A tryptophan in a loop, next to a helical leucine and near the aromatic side chains of a β-sheet, distinguishes the binding site on the ribosomal silencing factor RsfS from Lentisphaerota. The binder is a helical miniprotein of 70 residues. All structures and binding effects described here are computational predictions rather than measurements.

Target sequence: MSVKKEETKKALQKLNPQELASLCAEIAEDRKAENIIQLRMTELSSLADYFVLCTGNSEPHIRAISERIARDVRERTGKHARSVEGTPESKWMVIDLGDVIVHILSPEMRELYQIESLWGDAPKVDAVKKLKKASSRKKKSETAG

Starting binder: QELYEFFRERRVDEAADRLERAIRDSDSERARRIRRFLERIREVMDDPEPEENAPPLKRHLYELYEAVRR

A model of the two together, with the target as the first chain:
């Protein structure tokens, strides 16, 4: 929610990888992306420390998410994406921010290319979902056998 | 970085072949998921190089390749 655009100094903040991933996830959430997942990749890959996956439901939605991420990251940190693959029209974008790689997909592309299930063994960052802020009692006391 | 450019400049089927070779001797759960994914790509995609989807798909294949090399 909060807007942090007026950097009064030329000095840009250095976000650590976790902070950058959280920023991207917050922007996606603010833009109403669905199924926002942060994956810790440090033990799985040298490409990035985190992946952020989220779903946009239409070309304009995907565009809004990607443009806001690019803008806010640049304004906060001075970083520009090292690469961007795909477009809102392709319904799948991959934004490489160095320490963090963001995947934005339509629901159709997410299922077709199985992006979430292929990374199902990566540790998920324990992000506080607004809808899951209910009291933390034994919601996982039973392991399905 | 030079490996990523290799994937980007190749066709999707070539990138997929590179990934398949990397996992051919692995019995890990991720390798099994990747094998099913590669078979699915061959079955459901009429064109292994769809114009708009090839770049993010090749990036995804590269990401999987790097994860299985470790």
């Amino acid at each position: 929610m909060s807007v942090k655009k007026e950097e009064t100094k030329k000095a840009l903040q250095k976000l650590n990888p976790q902070e950058l991933a959280s920023l991207c996830a917050e922007i996606a959430e603010d833009r109403k992306a669905e199924n926002i997942i942060q994956l810790r990749m440090t033990e799985l890959s040298s490409l990035a420390d985190y992946f952020v996956l989220c779903t946009g439901n239409s070309e304009p939605h995907i565009r809004a998410i990607s443009e806001r991420i690019a803008r806010d990251v640049r304004e906060r940190t001075g970083k520009h994406a090292r690469s961007v693959e795909g477009t809102p029209e392709s319904k799948w974008m991959v934004i490489d921010l160095g320490d963090v790689i963001v995947h934005i997909l339509s629901p159709e592309m997410r299922e077709l290319y199985q992006i979430e299930s292929l990374w199902g063994d990566a540790p998920k960052v324990d992000a506080v979902k607004k809808l899951k802020k209910a009291s933390s009692r034994k919601k996982k006391s039973e392991t399905a056998g | 970085q030079e490996l990523y450019e290799f994937f980007r400049e190749r066709r999707v089927d070539e990138a997929a072949d590179r990934l398949e070779r990397a996992i051919r001797d692995s019995d890990s759960e991720r390798a099994r998921r990747i094998r099913r994914f590669l078979e699915r790509i061959r079955e459901v995609m009429d064109d292994p190089e769809p114009e708009e989807n090839a770049p993010p798909l090749k990036r995804h294949l590269y990401e999987l390749y790097e994860a299985v090399r470790r």

The binder's fourth helix lies across the target's sheet and reaches target Trp119, while its third helix meets the target's Leu112 to Asp121 stretch. Each round makes substitutions in the template, the best binder up to that point.

In round 1, Arg30Tyr appears strongly unfavorable to predicted binding. Binder Arg30, in the third helix, forms a salt bridge with target Asp121, which a neutral tyrosine cannot replace. Losing that pairing may contribute, but the variant cannot be placed reliably on the target, so its contacts are unknown.

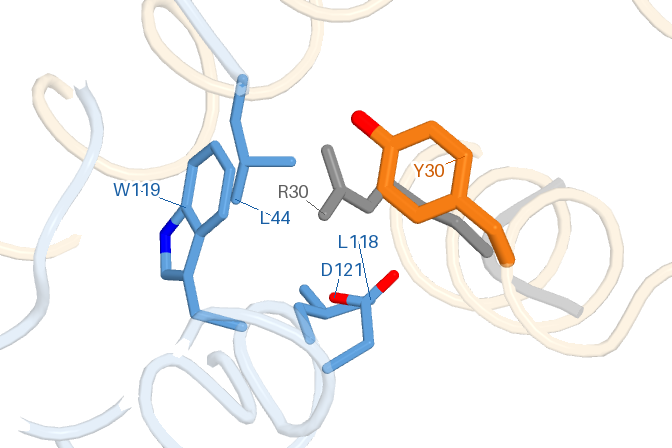
Arg30Tyr is overlaid on the template's pose near target Leu118, Trp119 and Asp121, with the old side chain gray, the new one orange and target residues blue. Here and below, any dashes link polar atoms that lie close in one sampled model; only those that persist from model to model count as bonds in the text.

Under Glu63Asp, in round 2, modelled binding is worse. Binder Glu63 extends from the fourth helix to target Leu47, Phe51 and Trp119 and hydrogen-bonds to target His103. Aspartate, one methylene shorter, retains only Leu47 and Phe51. It probably lacks the reach for this pocket and holds its charge close to nonpolar groups.

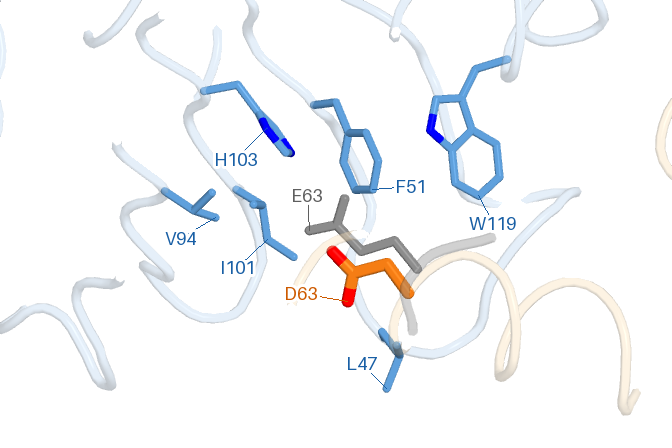
Glu63Asp is shown with target Leu47, Phe51, His103 and Trp119.

Predicted affinity following Ile34His, in round 3, turns out much lower. Binder Ile34, in the third helix, only grazes target Leu118, and the variant has no dependable pose. So slight a contact does not explain the loss; a polar ring may disturb the helix's own hydrophobic packing.

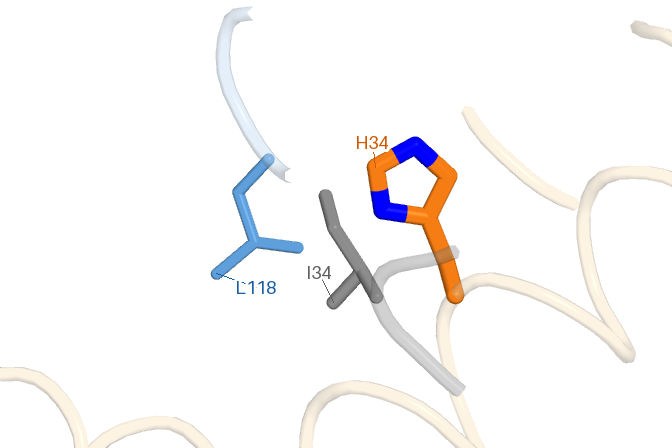
Ile34His is overlaid on the template's pose beside target Leu118.

Incorporating Arg70Lys in round 4 is expected to leave affinity about the same. The binder's terminal arginine rests against target Leu44 and Ser45. Lysine keeps the Ser45 contact and hydrogen-bonds to the backbone of target Thr42, suggesting that either long, basic side chain can settle along this loop. The template is unchanged.

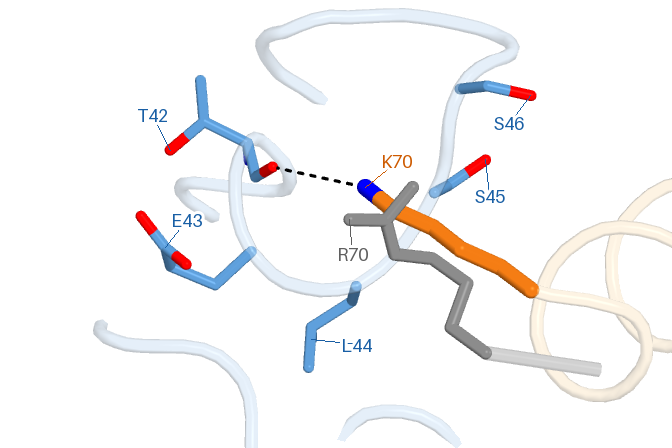
Arg70Lys is shown with target Thr42, Leu44 and Ser45.

The Ile34Val variant of round 5 has a modelled grip no tighter or looser than before. Valine brushes target Leu118 just as isoleucine does. Together with the histidine result, this suggests that the position needs aliphatic character more than an exact size. Ile34 stays.

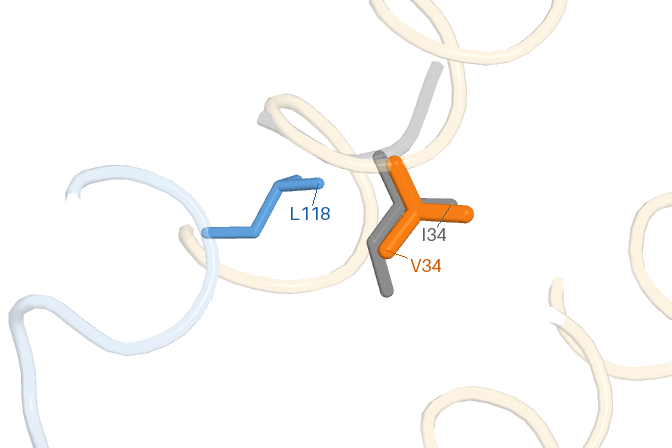
Ile34Val is shown beside target Leu118.

Round 6 sets Arg40Tyr + Leu64Phe against the template, and predicted binding is far weaker. Binder Arg40 lies at the fringe of target Leu112 and Gln114, whereas binder Leu64 nestles against target Leu118 and Trp119. Both become aromatic, and no credible pose results. This round alone cannot assign the loss to either.

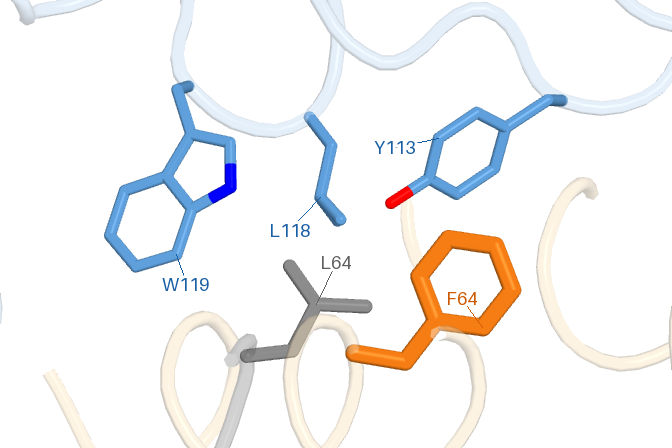
Leu64Phe is shown with target Tyr113, Leu118 and Trp119.

In round 7, Asn53Gln appears favorable to computed binding. Binder Asn53, early in the fourth helix, hardly reaches target Ser90, Met109 and Tyr113. Glutamine hydrogen-bonds to the Ser90 backbone and lies against Met109, so the added methylene probably brings the amide into range. Binder His60 also gains a contact with target His103 and a hydrogen bond to target Trp119. Gln53 enters the template.

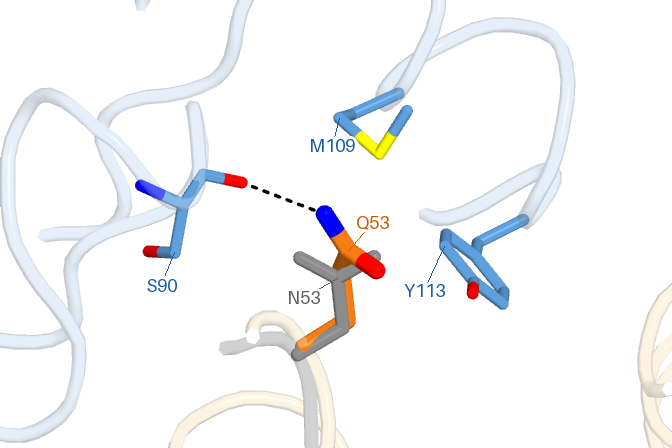
Asn53Gln is shown with target Ser90, Met109 and Tyr113.

Under Glu63Met, in round 8, predicted binding is better. In the current template, the glutamate touches target Leu47, Phe51 and Ile101 and hydrogen-bonds to target His103. Methionine gives up that bond and fits among Leu47, Phe51 and Trp119. Since the shorter aspartate fares worse, the pocket seems to favor a long side chain, preferably one that buries no charge. Met63 is carried forward.

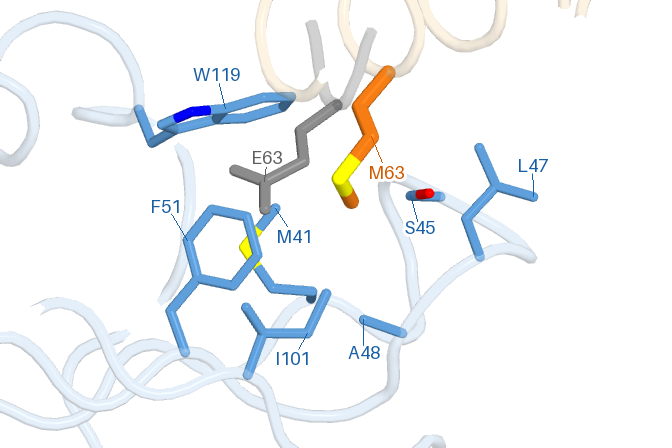
Glu63Met is shown with target Leu47, Phe51, Ile101 and Trp119.

Computed affinity following Tyr62Phe, in round 9, is essentially unchanged. Either ring at this fourth-helix position leans on target Leu47, so the hydroxyl appears dispensable. Hydrogen bonds from binder Glu66 and Arg70 to the target's Leu44 to Ser46 segment disappear without an evident net cost. Tyr62 remains.

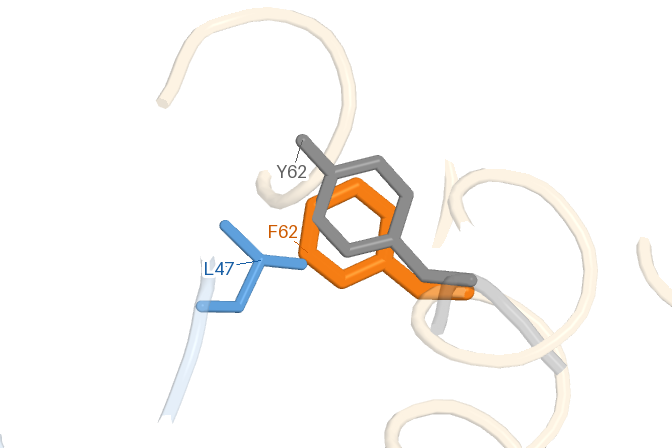
Tyr62Phe is shown beside target Leu47.

Incorporating Ile41Lys in round 10 is predicted to reduce affinity sharply. Binder Ile41, in the third helix, only skims target Tyr113, and lysine makes no stable target contact. Binder Arg40 loses its contact with Tyr113, and binder His60 loses target Phe51. A charge at this position may unsettle the packing that aligns the binder's helices.

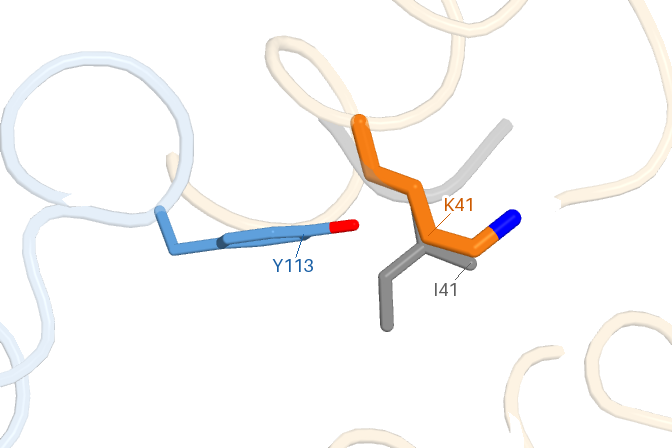
Ile41Lys is shown beside target Tyr113.

The Glu49Gln + Leu57Lys variant of round 11 has a far looser modelled grip. Binder Glu49, in a loop, is marginal to target Glu89 and Ser90, and glutamine finds no lasting partner. Binder Leu57 sits against target Trp92 and Tyr113, whereas lysine leaves both and merely grazes target Glu85. The hydrogen bond from binder Gln53 is also lost. Putting a charge at an aromatic patch is a plausible cause, but neither substitution is tested alone.

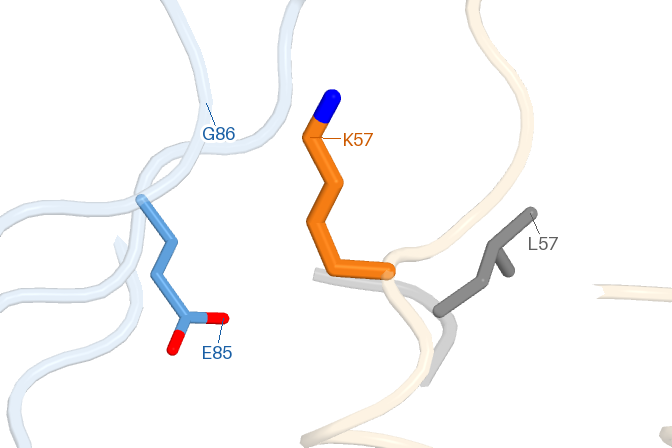
Leu57Lys is shown with target Glu85 and Gly86, with the old binder overlaid on the new pose.

Round 12 compares Ala67Val + Arg70Gln with the template, and predicted binding is stronger. Binder Ala67 scarcely reaches target Leu44, while the larger valine meets target Ser45 and Trp119. Gln70 gives up the arginine's hydrogen bond to the Leu44 backbone, and binder Glu66 loses its bonds to target Ser45 and Ser46. Added nonpolar contact may outweigh these exposed polar interactions, although the credit belongs to the pair. Both substitutions are retained.

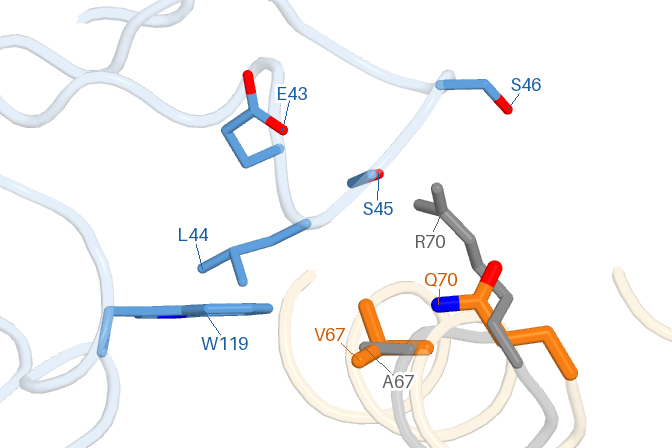
Ala67Val + Arg70Gln is shown with target Leu44, Ser45, Ser46 and Trp119.

In round 13, Phe7Leu + Glu49Met appears favorable to modelled binding. Neither original binder residue has a steady target contact. Leu7, in the first helix, comes just within reach of target Glu85, and Met49 of target Tyr113, while binder Glu52 loses target Ser90. These small changes do not explain the gain. Both substitutions join the template.

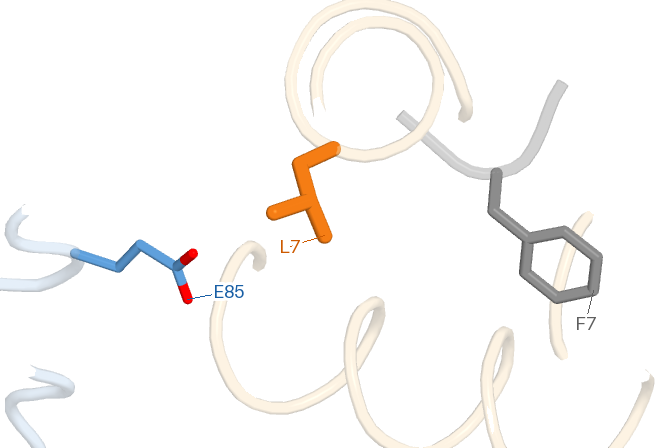
Phe7Leu is shown beside target Glu85, with the old binder overlaid on the new pose.

Under Arg33Asn, in round 14, predicted binding is worse. Binder Arg33, in the third helix, runs along target Leu118 and Gly120 and forms a salt bridge with target Asp121. Asparagine keeps Leu118 and hydrogen-bonds to the backbone of target Ser117, which apparently does not make up for the lost reach and charge.

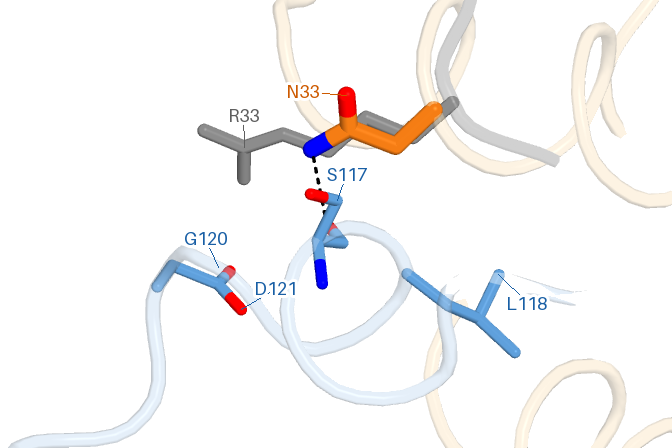
Arg33Asn is shown with target Ser117, Leu118, Gly120 and Asp121.

Computed affinity following Leu64Ile, in round 15, turns out much lower. Both isomers contact target Leu118 and Trp119, but binder His60 no longer rests against Trp119, and the salt bridge from binder Arg33 to target Asp121 is lost. Branching next to the backbone may fit this helical position poorly and displace neighboring side chains.

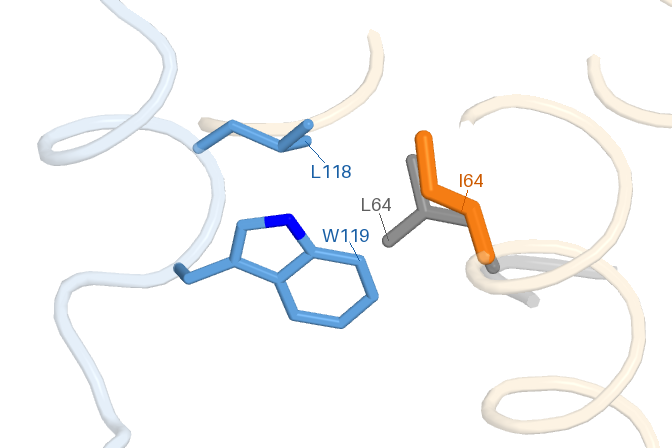
Leu64Ile is shown with target Leu118 and Trp119.

Incorporating Arg33Asn + Leu64Ile in round 16 is expected to reduce affinity greatly. Binder Asn33 again trades the salt bridge with target Asp121 for a bond to the target's Ser117 backbone, and Ile64 stays against target Leu118 and Trp119. Each substitution is unfavorable alone, and new contacts from binder Arg59 to target Ser83 and Glu85 do not rescue the pair.

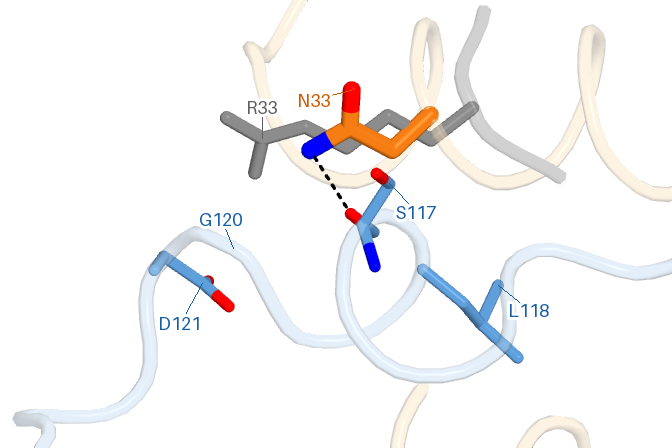
Arg33Asn is shown with target Ser117, Leu118, Gly120 and Asp121.

The His60Glu + Leu64Ile variant of round 17 has a looser predicted grip than the template. Binder His60 is surrounded by target Phe51, Trp92, His103, Ile115 and Trp119. Glutamate keeps only the His103 contact and the hydrogen bond to Trp119, while Ile64 retains the leucine's partners. The loss is nevertheless smaller than with Leu64Ile alone, so it cannot be blamed on Glu60. The contacts do not explain this milder result.

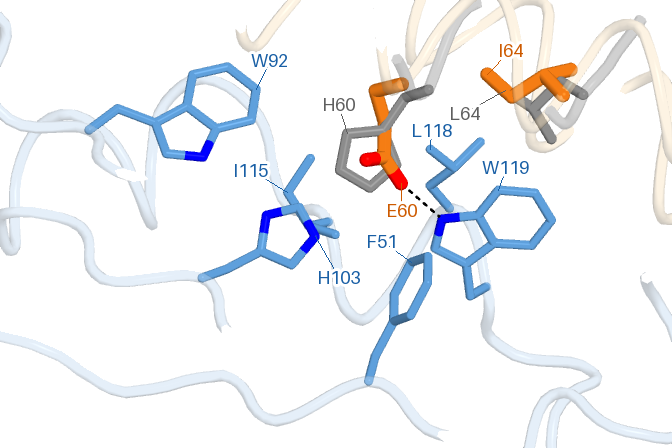
His60Glu + Leu64Ile is shown with target Phe51, Trp92, His103, Ile115, Leu118 and Trp119.

Round 18 tests Leu64Phe alone against the template, and modelled binding is far weaker. The ring still touches target Leu118 and Trp119, so the list of partners does not account for the loss. As with isoleucine, shape is the likely problem, here the bulk of a rigid ring. This substitution may also have sufficed for the loss in round 6.

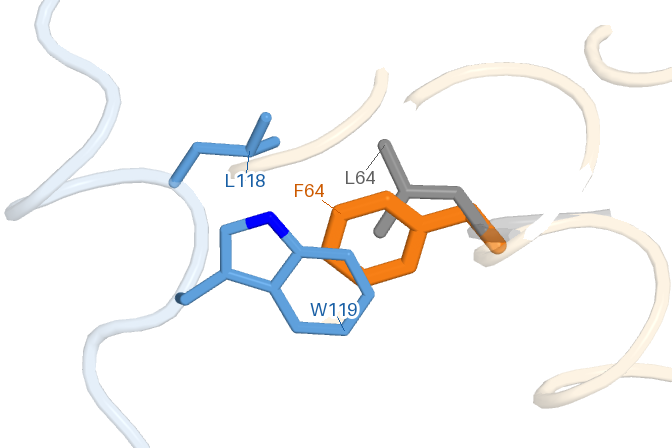
Leu64Phe is shown with target Leu118 and Trp119.

The best design overall is the round 13 template, which carries Phe7Leu + Glu49Met + Asn53Gln + Glu63Met + Ala67Val + Arg70Gln. It is predicted to bind far better than the starting design, and its interface is modelled with confidence.

Final binder: QELYEFLRERRVDEAADRLERAIRDSDSERARRIRRFLERIREVMDDPMPEEQAPPLKRHLYMLYEVVRQ

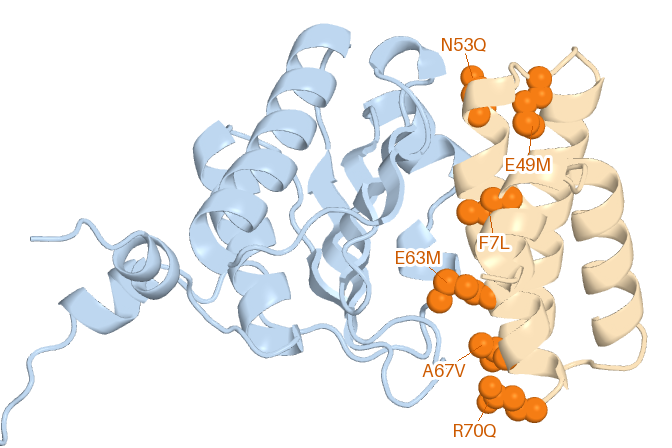
The final complex is shown with the target in pale blue, the binder in pale orange and the side chains that differ from the start as orange spheres.

The predictions favor a binder whose fourth helix covers the target's hydrophobic patch with closely fitted side chains: leucine at 64 against Leu118 and Trp119, and a long, uncharged methionine at 63 among Leu47, Phe51 and Trp119. Binder Leu57 against target Trp92 and Tyr113, and binder Val67 against Trp119, extend this surface, though both are tested only in pairs. His60 sits at its center without being shown to be essential, and either tyrosine or phenylalanine serves at 62.

Around that patch, the predictions favor glutamine at binder position 53, long enough to reach target Ser90 and Met109, and arginines at 30 and 33 facing target Asp121. Binder Phe37 against target Tyr113 and Leu118, and binder Arg59 paired with target Glu85 and Asp96, complete the interface but are not varied. The computed outcomes argue against isoleucine or phenylalanine at 64, a short acid at 63, neutral replacements for Arg30 or Arg33, and polar or charged side chains at 34 and 41, even though those last positions have little direct contact with the target.